Researcher: How can a small protein cover an exposed tryptophan while also satisfying the charged residues around it? That is the problem at this site on an Mrr-like N-terminal domain-containing restriction system protein from unclassified Bacillota.

The target is: MPIPKYQEMMLPLLRYLSDGEKHTTKELYCYLSIFFNLTEEEVKQKMLNRNHGIFYDRLGWAKLYLQKAKLIESVARSTLKITSRGKEVLEDINLSELSPSFLVQFPEFELFLRKATR

The starting 69-residue minibinder is: SKREELMERVKEAARRAKAQGKKIDITVLAEIYTEIRAEVYAGEEADDDSDEVWEAAYAMLVDILKLFQ

Structure prediction before any mutation:
Amino acid sequence: MPIPKYQEMMLPLLRYLSDGEKHTTKELYCYLSIFFNLTEEEVKQKMLNRNHGIFYDRLGWAKLYLQKAKLIESVARSTLKITSRGKEVLEDINLSELSPSFLVQFPEFELFLRKATR
Amino acid sequence: SKREELMERVKEAARRAKAQGKKIDITVLAEIYTEIRAEVYAGEEADDDSDEVWEAAYAMLVDILKLFQ
Repeated sequence: MPIPKYQEMMLPLLRYLSDGEKHTTKELYCYLSIFFNLTEEEVKQKMLNRNHGIFYDRLGWAKLYLQKAKLIESVARSTLKITSRGKEVLEDINLSELSPSFLVQFPEFELFLRKATR
Repeated sequence: SKREELMERVKEAARRAKAQGKKIDITVLAEIYTEIRAEVYAGEEADDDSDEVWEAAYAMLVDILKLFQ
């Protein structure tokens, strides 16, 4: 099965955090690997080889975008929690995927993109 | 260094993609970066939970993107 792109990972990531509790990046990795039906061998290969895998990188990009949009926040190293804004986004029953074009409505994300293009 | 190798290989791959007719934007660069990084750091454990690591990677891609505008 193809490894998901970071845009495909943002909404499931946000939903996993919807309980409002603190969760580690490792917990997110494990959850999303199951969510996307990655094989145990794909997961073990990453851990055993100490590889920096495509899946981990795409998770990193997804995390960065959600953080810059203020939908999630870091509460400690490698530990994340949903924000009130993130919970409001999840209340949209028509939402099937998060995208940069959706995220630019948030001033913090628009500023992040504007600073990066300078 | 591996970071310099990564940057140069991302630039080269982006030039090839442009020559094939692909529009180069930040999303395309992020995918190119992801594939090349996995090759350059093959066999190494990634310790990339730092927000600063991903912010720096994004900034590098923005600098590369300027070469195509």

Modeller: The binder's second and third helices face the target's Trp61, which lies near acidic Asp57 and several lysines and arginines. All structures here, and all verdicts on whether binding rises, falls or holds, are computed rather than measured.

Researcher: The binder's Leu61, in helix 3, rests against target Trp61. Does Leu61→Tyr outperform the starting design, our running best?

Modeller: No, it is predicted to underperform badly. No reliable binding pose emerges, perhaps because the larger tyrosine cannot fit where leucine does.

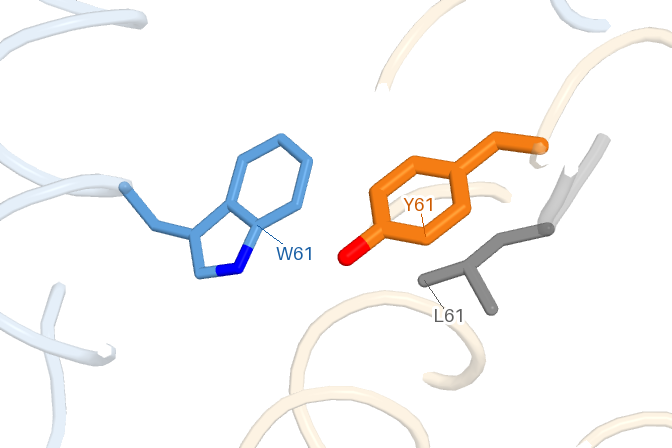
Leu61→Tyr beside target Trp61, with the old side chain gray, the new one orange and target residues blue. These views use one predicted model apiece and draw its polar contacts as dashes; the text follows the consensus of the predictions, so the two can differ.

Researcher: Tyr33, in binder helix 2, also lies against target Trp61. Does Tyr33→Ile hurt binding?

Modeller: Yes, predicted binding suffers greatly, and the binder's placement becomes uncertain. A branched side chain may substitute poorly for a flat ring here.

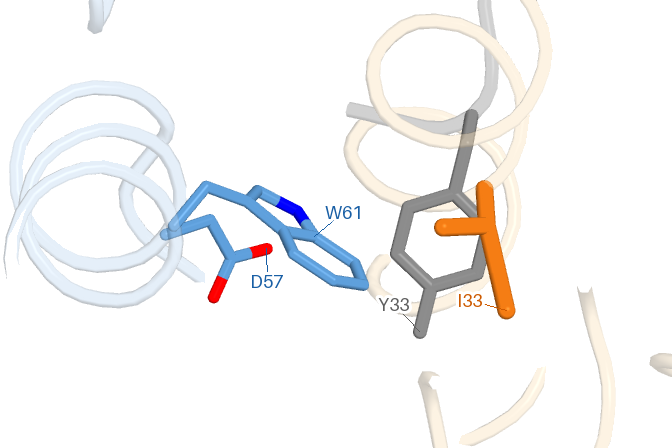
Tyr33→Ile near target Asp57 and Trp61.

Researcher: Classify the combined effect of Ile26→Phe, Thr34→Met, Glu44→Trp and Asp47→Gln. In helix 2, Ile26 grazes target Tyr65, while Thr34 contacts target Ile54 and Asp57 and hydrogen-bonds to Trp61. In the loop, Glu44 grazes target Arg50 and Asp47 has no steady partner.

Modeller: Predicted binding is sharply decreased, with no dependable pose. Losing threonine's hydrogen bond or adding bulk could matter, but no single mutation can be blamed.

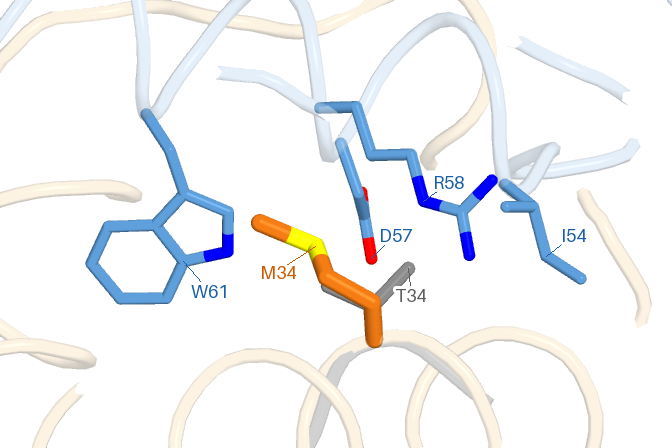
Thr34→Met, overlaid on the earlier pose, with target Ile54, Asp57, Arg58 and Trp61.

Researcher: In binder helix 2, Glu31 forms a salt bridge with target Arg58, and Glu35 makes no lasting contact. Do Glu31→Asp and Glu35→Lys reduce affinity?

Modeller: Yes, predicted affinity falls steeply, and the complex is poorly defined. The shorter acid may not reach, and lysine may repel the target's positive charges.

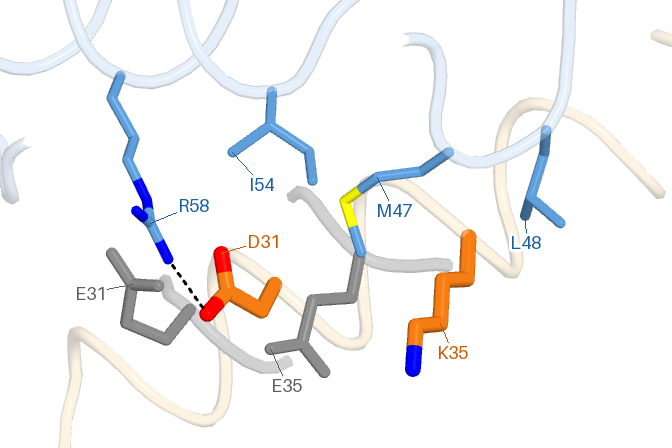
Glu31→Asp and Glu35→Lys near target Ile54 and Arg58.

Researcher: What is the expected effect of Arg37→Lys with Glu45→Pro? Arg37, in helix 2, pairs with target Asp57; Glu45, in the loop, brushes target Arg50.

Modeller: They are expected to diminish binding. Lysine keeps the salt bridge and contacts target His52, which proline grazes. Binder Asp48 gains a bridge to target Arg77, but binder Asp49 loses its hydrogen bond to target Ser78, suggesting a shifted loop.

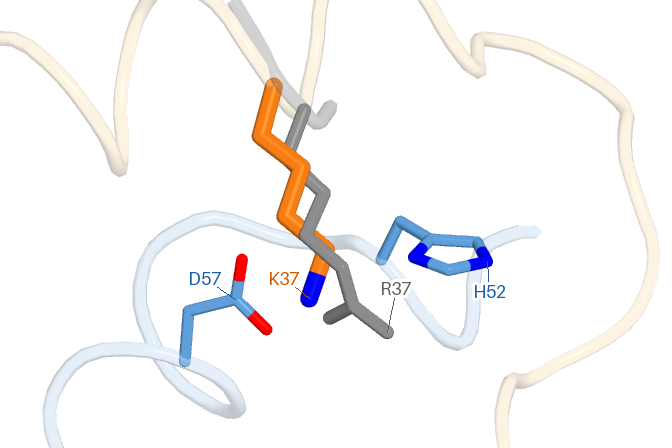
Arg37→Lys with target His52 and Asp57.

Researcher: Take Glu31→Tyr, Tyr33→Trp, Ala46→Met and Glu55→Phe. Glu31 pairs with target Arg58, Tyr33 touches target Trp61, loop residue Ala46 skims target Arg50 and His52, and Glu55 in helix 3 pairs with target Lys68. Does this outperform the running best?

Modeller: No, it underperforms in the prediction. Tyr31 contacts target Lys5, Tyr6 and Arg58 and hydrogen-bonds to Gln7. Trp33 meets target Asp57 and Trp61, Phe55 meets target Lys68 and Phe112, and Met46 finds no steady partner. The added packing may not repay the lost salt bridges.

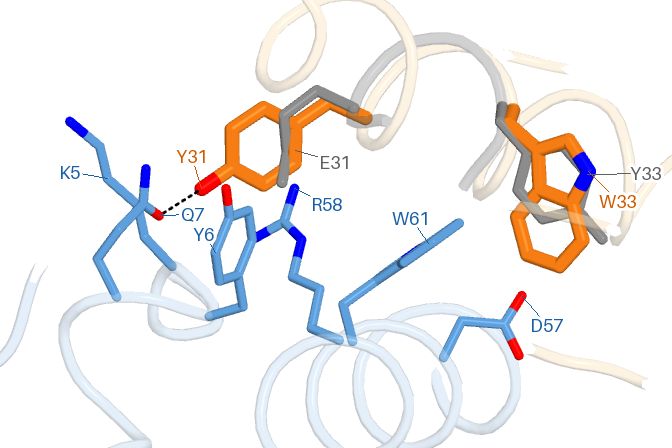
Glu31→Tyr and Tyr33→Trp with target Tyr6, Gln7, Arg58 and Trp61.

Researcher: Does Arg37→Ala alone, replacing the partner of target Asp57, hurt binding?

Modeller: Yes, modelled binding is far worse, without a convincing pose. The salt bridge probably matters, since the lysine variant keeps it and suffers less.

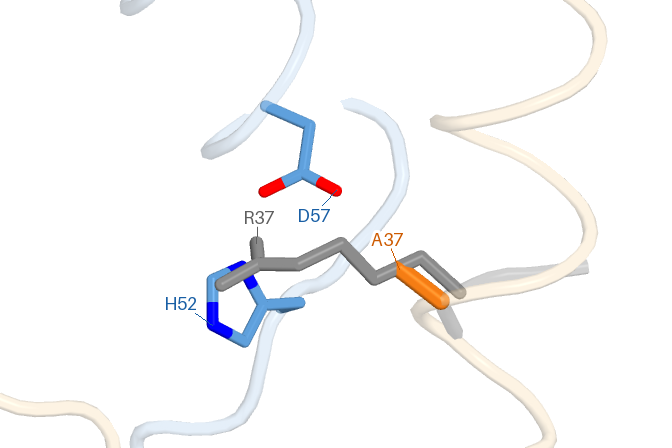
Arg37→Ala beside target His52 and Asp57.

Researcher: Classify Ala38→Leu with Ala57→Gly. These alanines, in helices 2 and 3, lightly touch target Ile54 and Trp61 respectively.

Modeller: Greatly decreased predicted binding, with no settled placement. Leucine may crowd the interface, or glycine may loosen its helix.

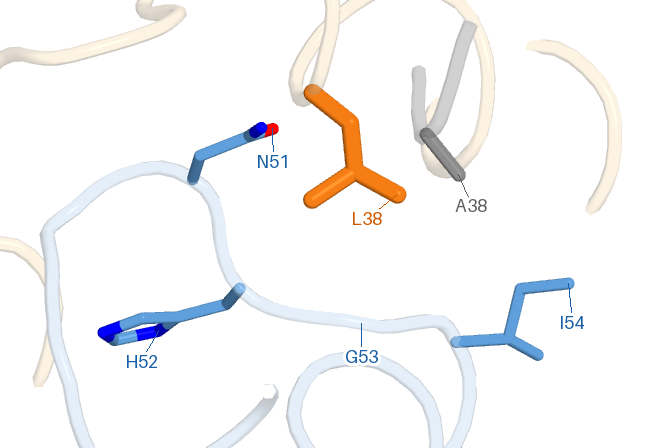
Ala38→Leu near target Gly53 and Ile54.

Researcher: Does Tyr33→Ala, removing the ring that meets target Trp61, reduce affinity?

Modeller: Yes, predicted affinity drops, though less than with isoleucine. Alanine makes no steady contact. Losing the ring seems costly, and an ill-fitting replacement costlier. The starting design remains the running best.

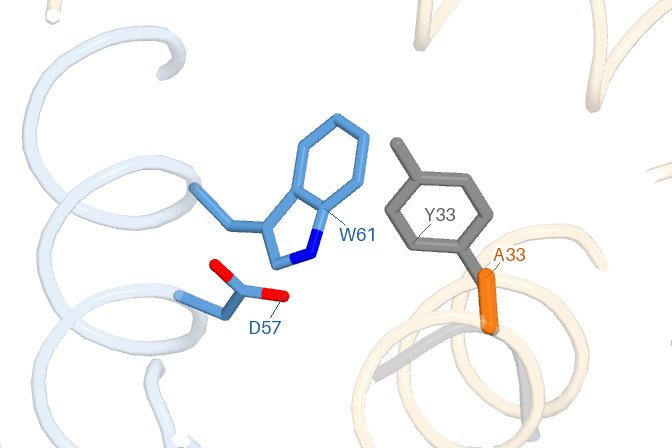
Tyr33→Ala with target Asp57 and Trp61.

Researcher: Binder Glu39, in helix 2, has no stable target contact. What should Glu39→Asp do?

Modeller: It is expected to enhance binding, and becomes the running best. Asp39 lies against target Arg50 and forms a salt bridge, so the shorter side chain probably positions its charge better. Binder Ala38 also gains contact with target Gly53.

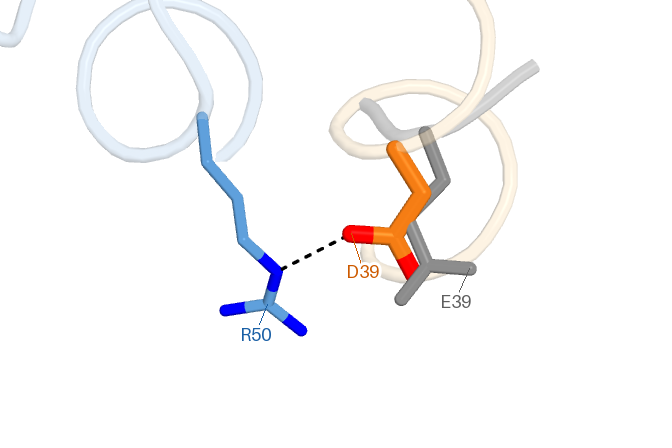
Glu39→Asp beside target Arg50.

Researcher: Consider Asp51→Asn, Trp54→Lys, Glu55→Gln and Tyr58→Lys in helix 3. The acids pair with target Lys63 and Lys68 respectively, and both rings cover target Trp61 and its neighbours. Does this outperform the running best?

Modeller: No, it is predicted to do far worse, and no trustworthy pose appears. Removing acids and replacing rings with lysines probably sacrifices packing while bringing positive charge to an already basic surface.

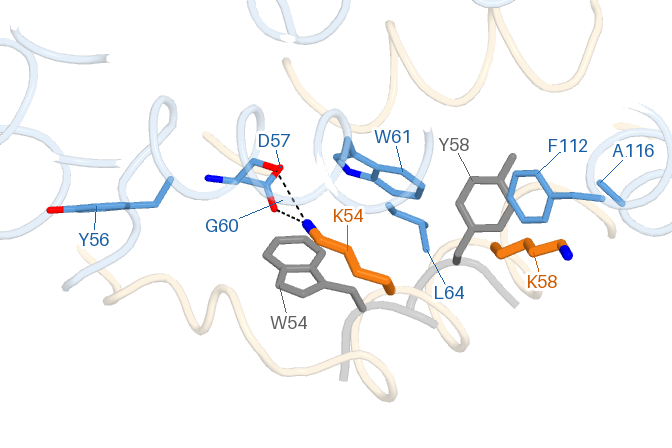
Trp54→Lys and Tyr58→Lys with target Asp57, Trp61, Leu64 and Phe112.

Researcher: Do Thr34→Ser, Ala46→Leu, Trp54→His and Ala59→Asp hurt binding? Thr34 hydrogen-bonds to target Trp61, Ala46 touches target Tyr56, Trp54 covers target Tyr56, Asp57, Gly60 and Trp61, and Ala59 in helix 3 lacks a steady partner.

Modeller: No, they help predicted binding, and all four join Asp39 in the running best. Ser34 and His54 hydrogen-bond to target Asp57, His54 retains packing against target Trp61, Asp59 pairs with target Lys115, and Leu46 only grazes target Tyr56. Binder Glu31 switches from target Arg58 to Lys5. The new polar contacts plausibly help, but the credit belongs to the set.

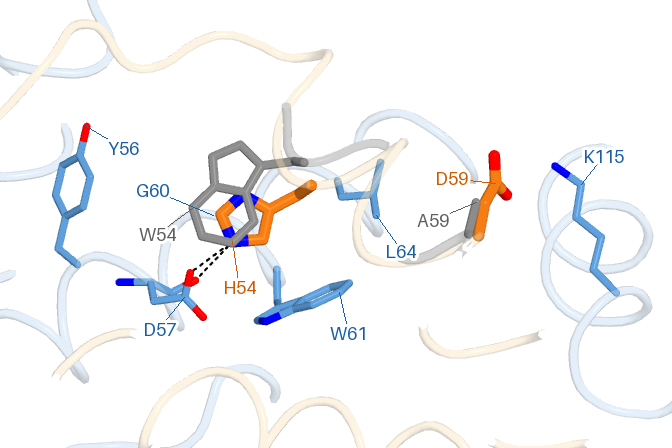
Trp54→His and Ala59→Asp with target Asp57, Trp61 and Lys115.

Researcher: Binder Tyr58 now sits among target Trp61, Leu64, Tyr65, Phe112 and Lys115, hydrogen-bonding to the Phe112 backbone. Classify Tyr58→Asp.

Modeller: Computed binding is strongly decreased, and the pose is unresolved. A small, charged side chain probably cannot fill this largely hydrophobic patch.

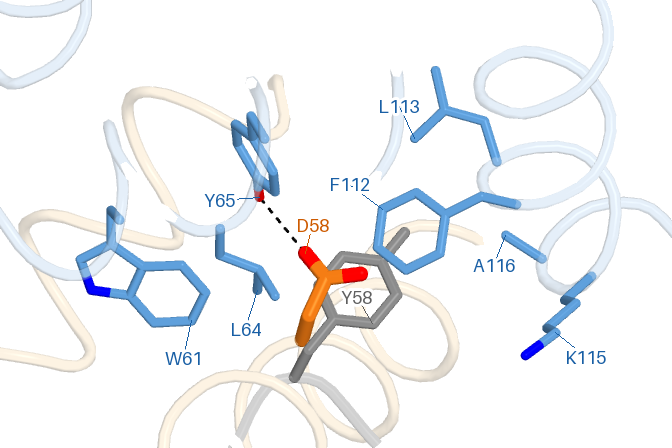
Tyr58→Asp among target Trp61, Leu64, Tyr65 and Phe112.

Researcher: Do Tyr33→Asp, Glu35→Lys, Asp49→Glu and Glu55→Arg reduce affinity? Tyr33 contacts target Asp57 and Trp61, and Glu35 skims target Arg50, Ile54 and Arg58. Loop residue Asp49 has a backbone hydrogen bond with target Ser78, and Glu55 pairs with target Lys68.

Modeller: Yes, predicted affinity is far lower, with no credible pose. Ring loss and like charges facing target Asp57 and Lys68 are all possible causes.

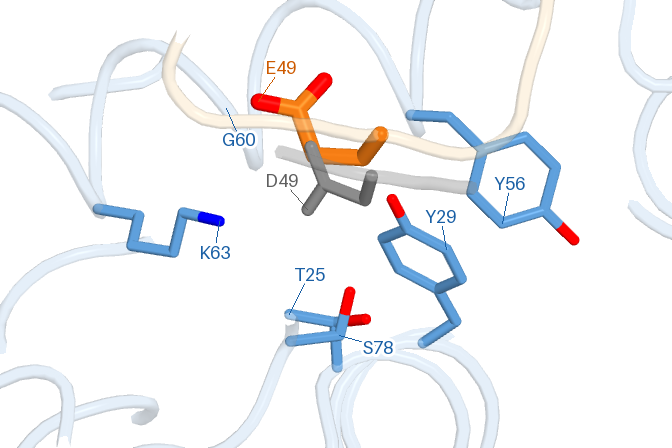
Asp49→Glu near target Thr25, Tyr56, Lys63 and Ser78.

Researcher: What is expected from Glu31→Gln with Glu55→Arg? These glutamates pair with target Lys5 and Lys68 respectively.

Modeller: Binding is expected to diminish greatly. Both salt bridges vanish: Gln31 merely brushes target Lys5, and Arg55 target Leu64. This suggests that at least one of these acids is important.

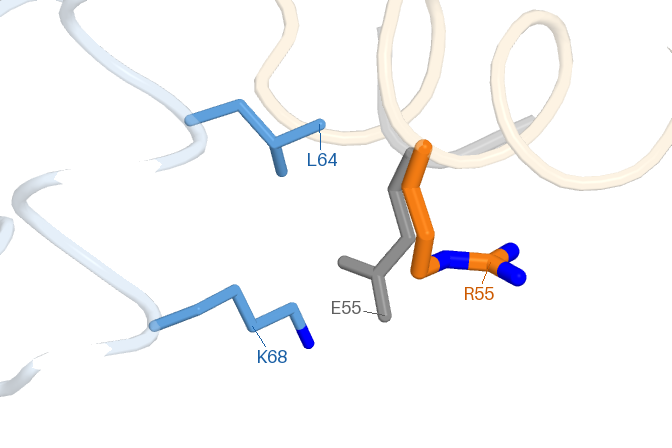
Glu55→Arg with target Leu64 and Lys68.

Researcher: Binder Leu46 grazes target Tyr56, and binder Leu61 still meets target Trp61. Does Leu46→His with Leu61→Tyr outperform the running best?

Modeller: No, its predicted binding is much poorer and its placement unreliable. Tyrosine is the likelier cause, given its earlier effect alone.

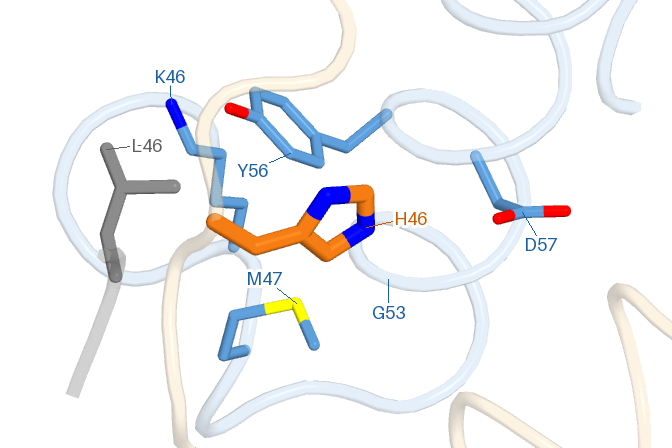
Leu46→His, overlaid on the earlier pose, near target Met47 and Tyr56.

Researcher: Do Tyr33→His and Tyr58→Phe hurt binding? Both tyrosines touch target Trp61; the first also meets target Asp57, and the second hydrogen-bonds to target Phe112.

Modeller: No, the pair improves predicted binding and enters the running best. His33 hydrogen-bonds to target Asp57 while staying against Trp61. Phe58 keeps most of the packing without the hydrogen bond, so the hydroxyl seems dispensable. Either mutation could supply the gain.

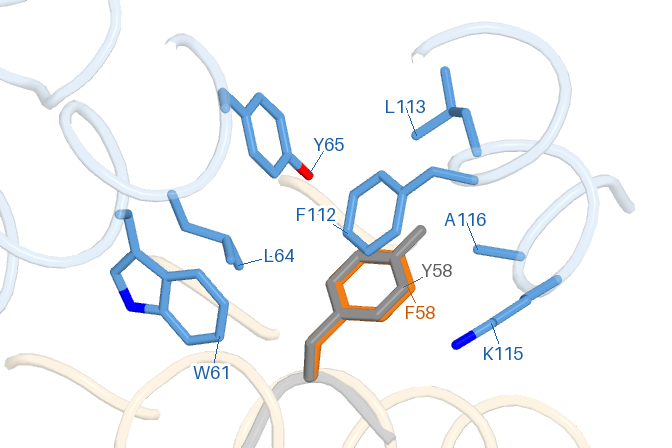
Tyr58→Phe among target Trp61, Tyr65, Phe112 and Lys115.

Researcher: Ala30, in binder helix 2, rests on target Trp61. Classify Ala30→Ile.

Modeller: Predicted binding is essentially unchanged, so alanine stays. Isoleucine additionally reaches target Tyr6 and Tyr65, and binder His33 gains a hydrogen bond to target Trp61, but binder Thr27 loses its own to target Tyr6. These changes may cancel.

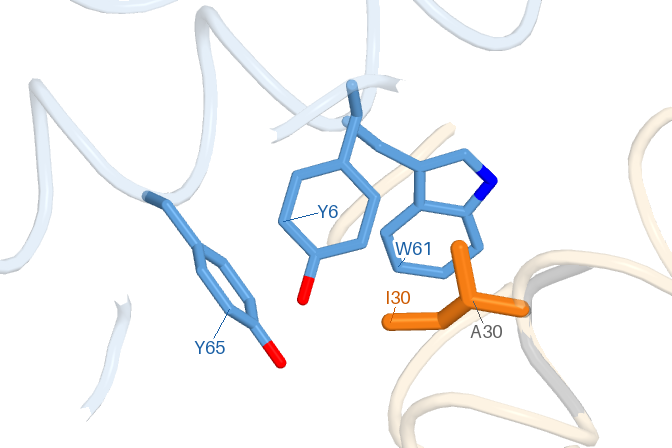
Ala30→Ile with target Tyr6, Trp61 and Tyr65.

Researcher: Which design is best overall?

Modeller: The one carrying Tyr33→His, Thr34→Ser, Glu39→Asp, Ala46→Leu, Trp54→His, Tyr58→Phe and Ala59→Asp. It is predicted to bind far better than the start, with a confidently modelled interface.

Its sequence is: SKREELMERVKEAARRAKAQGKKIDITVLAEIHSEIRADVYAGEELDDDSDEVHEAAFDMLVDILKLFQ

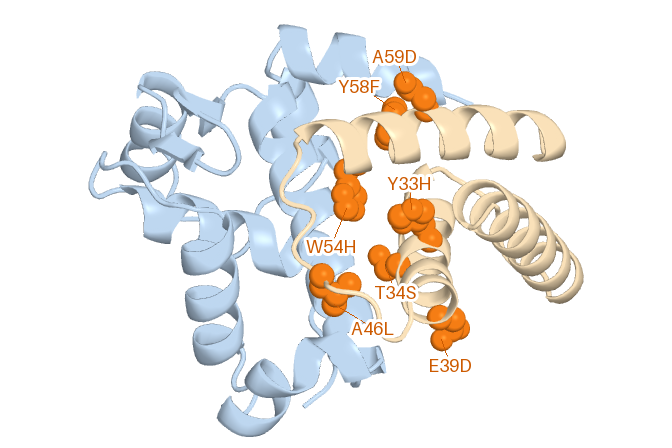
The final complex, with the target pale blue, the binder pale orange and side chains that differ from the start as orange spheres.

Researcher: What does this target want from a binder?

Modeller: The predictions favor close packing around target Trp61, supplied by binder Ala30, Leu61 and rings at 33, 54 and 58. Beside that core, binder His33, Ser34 and His54 offer hydrogen bonds to target Asp57, although their separate contributions are untested, and binder Arg37 supplies the opposite charge.

Around the rim, they favor acids at binder positions 31, 39, 51, 55 and 59, facing target Lys5, Arg50, Lys63, Lys68 and Lys115 respectively. Length matters too, with aspartate preferred over glutamate at 39.

They disfavor tyrosine at binder position 61, removing the rings at 33 or 58, losing the charge at 37, and combinations that neutralize or reverse the rim's acids.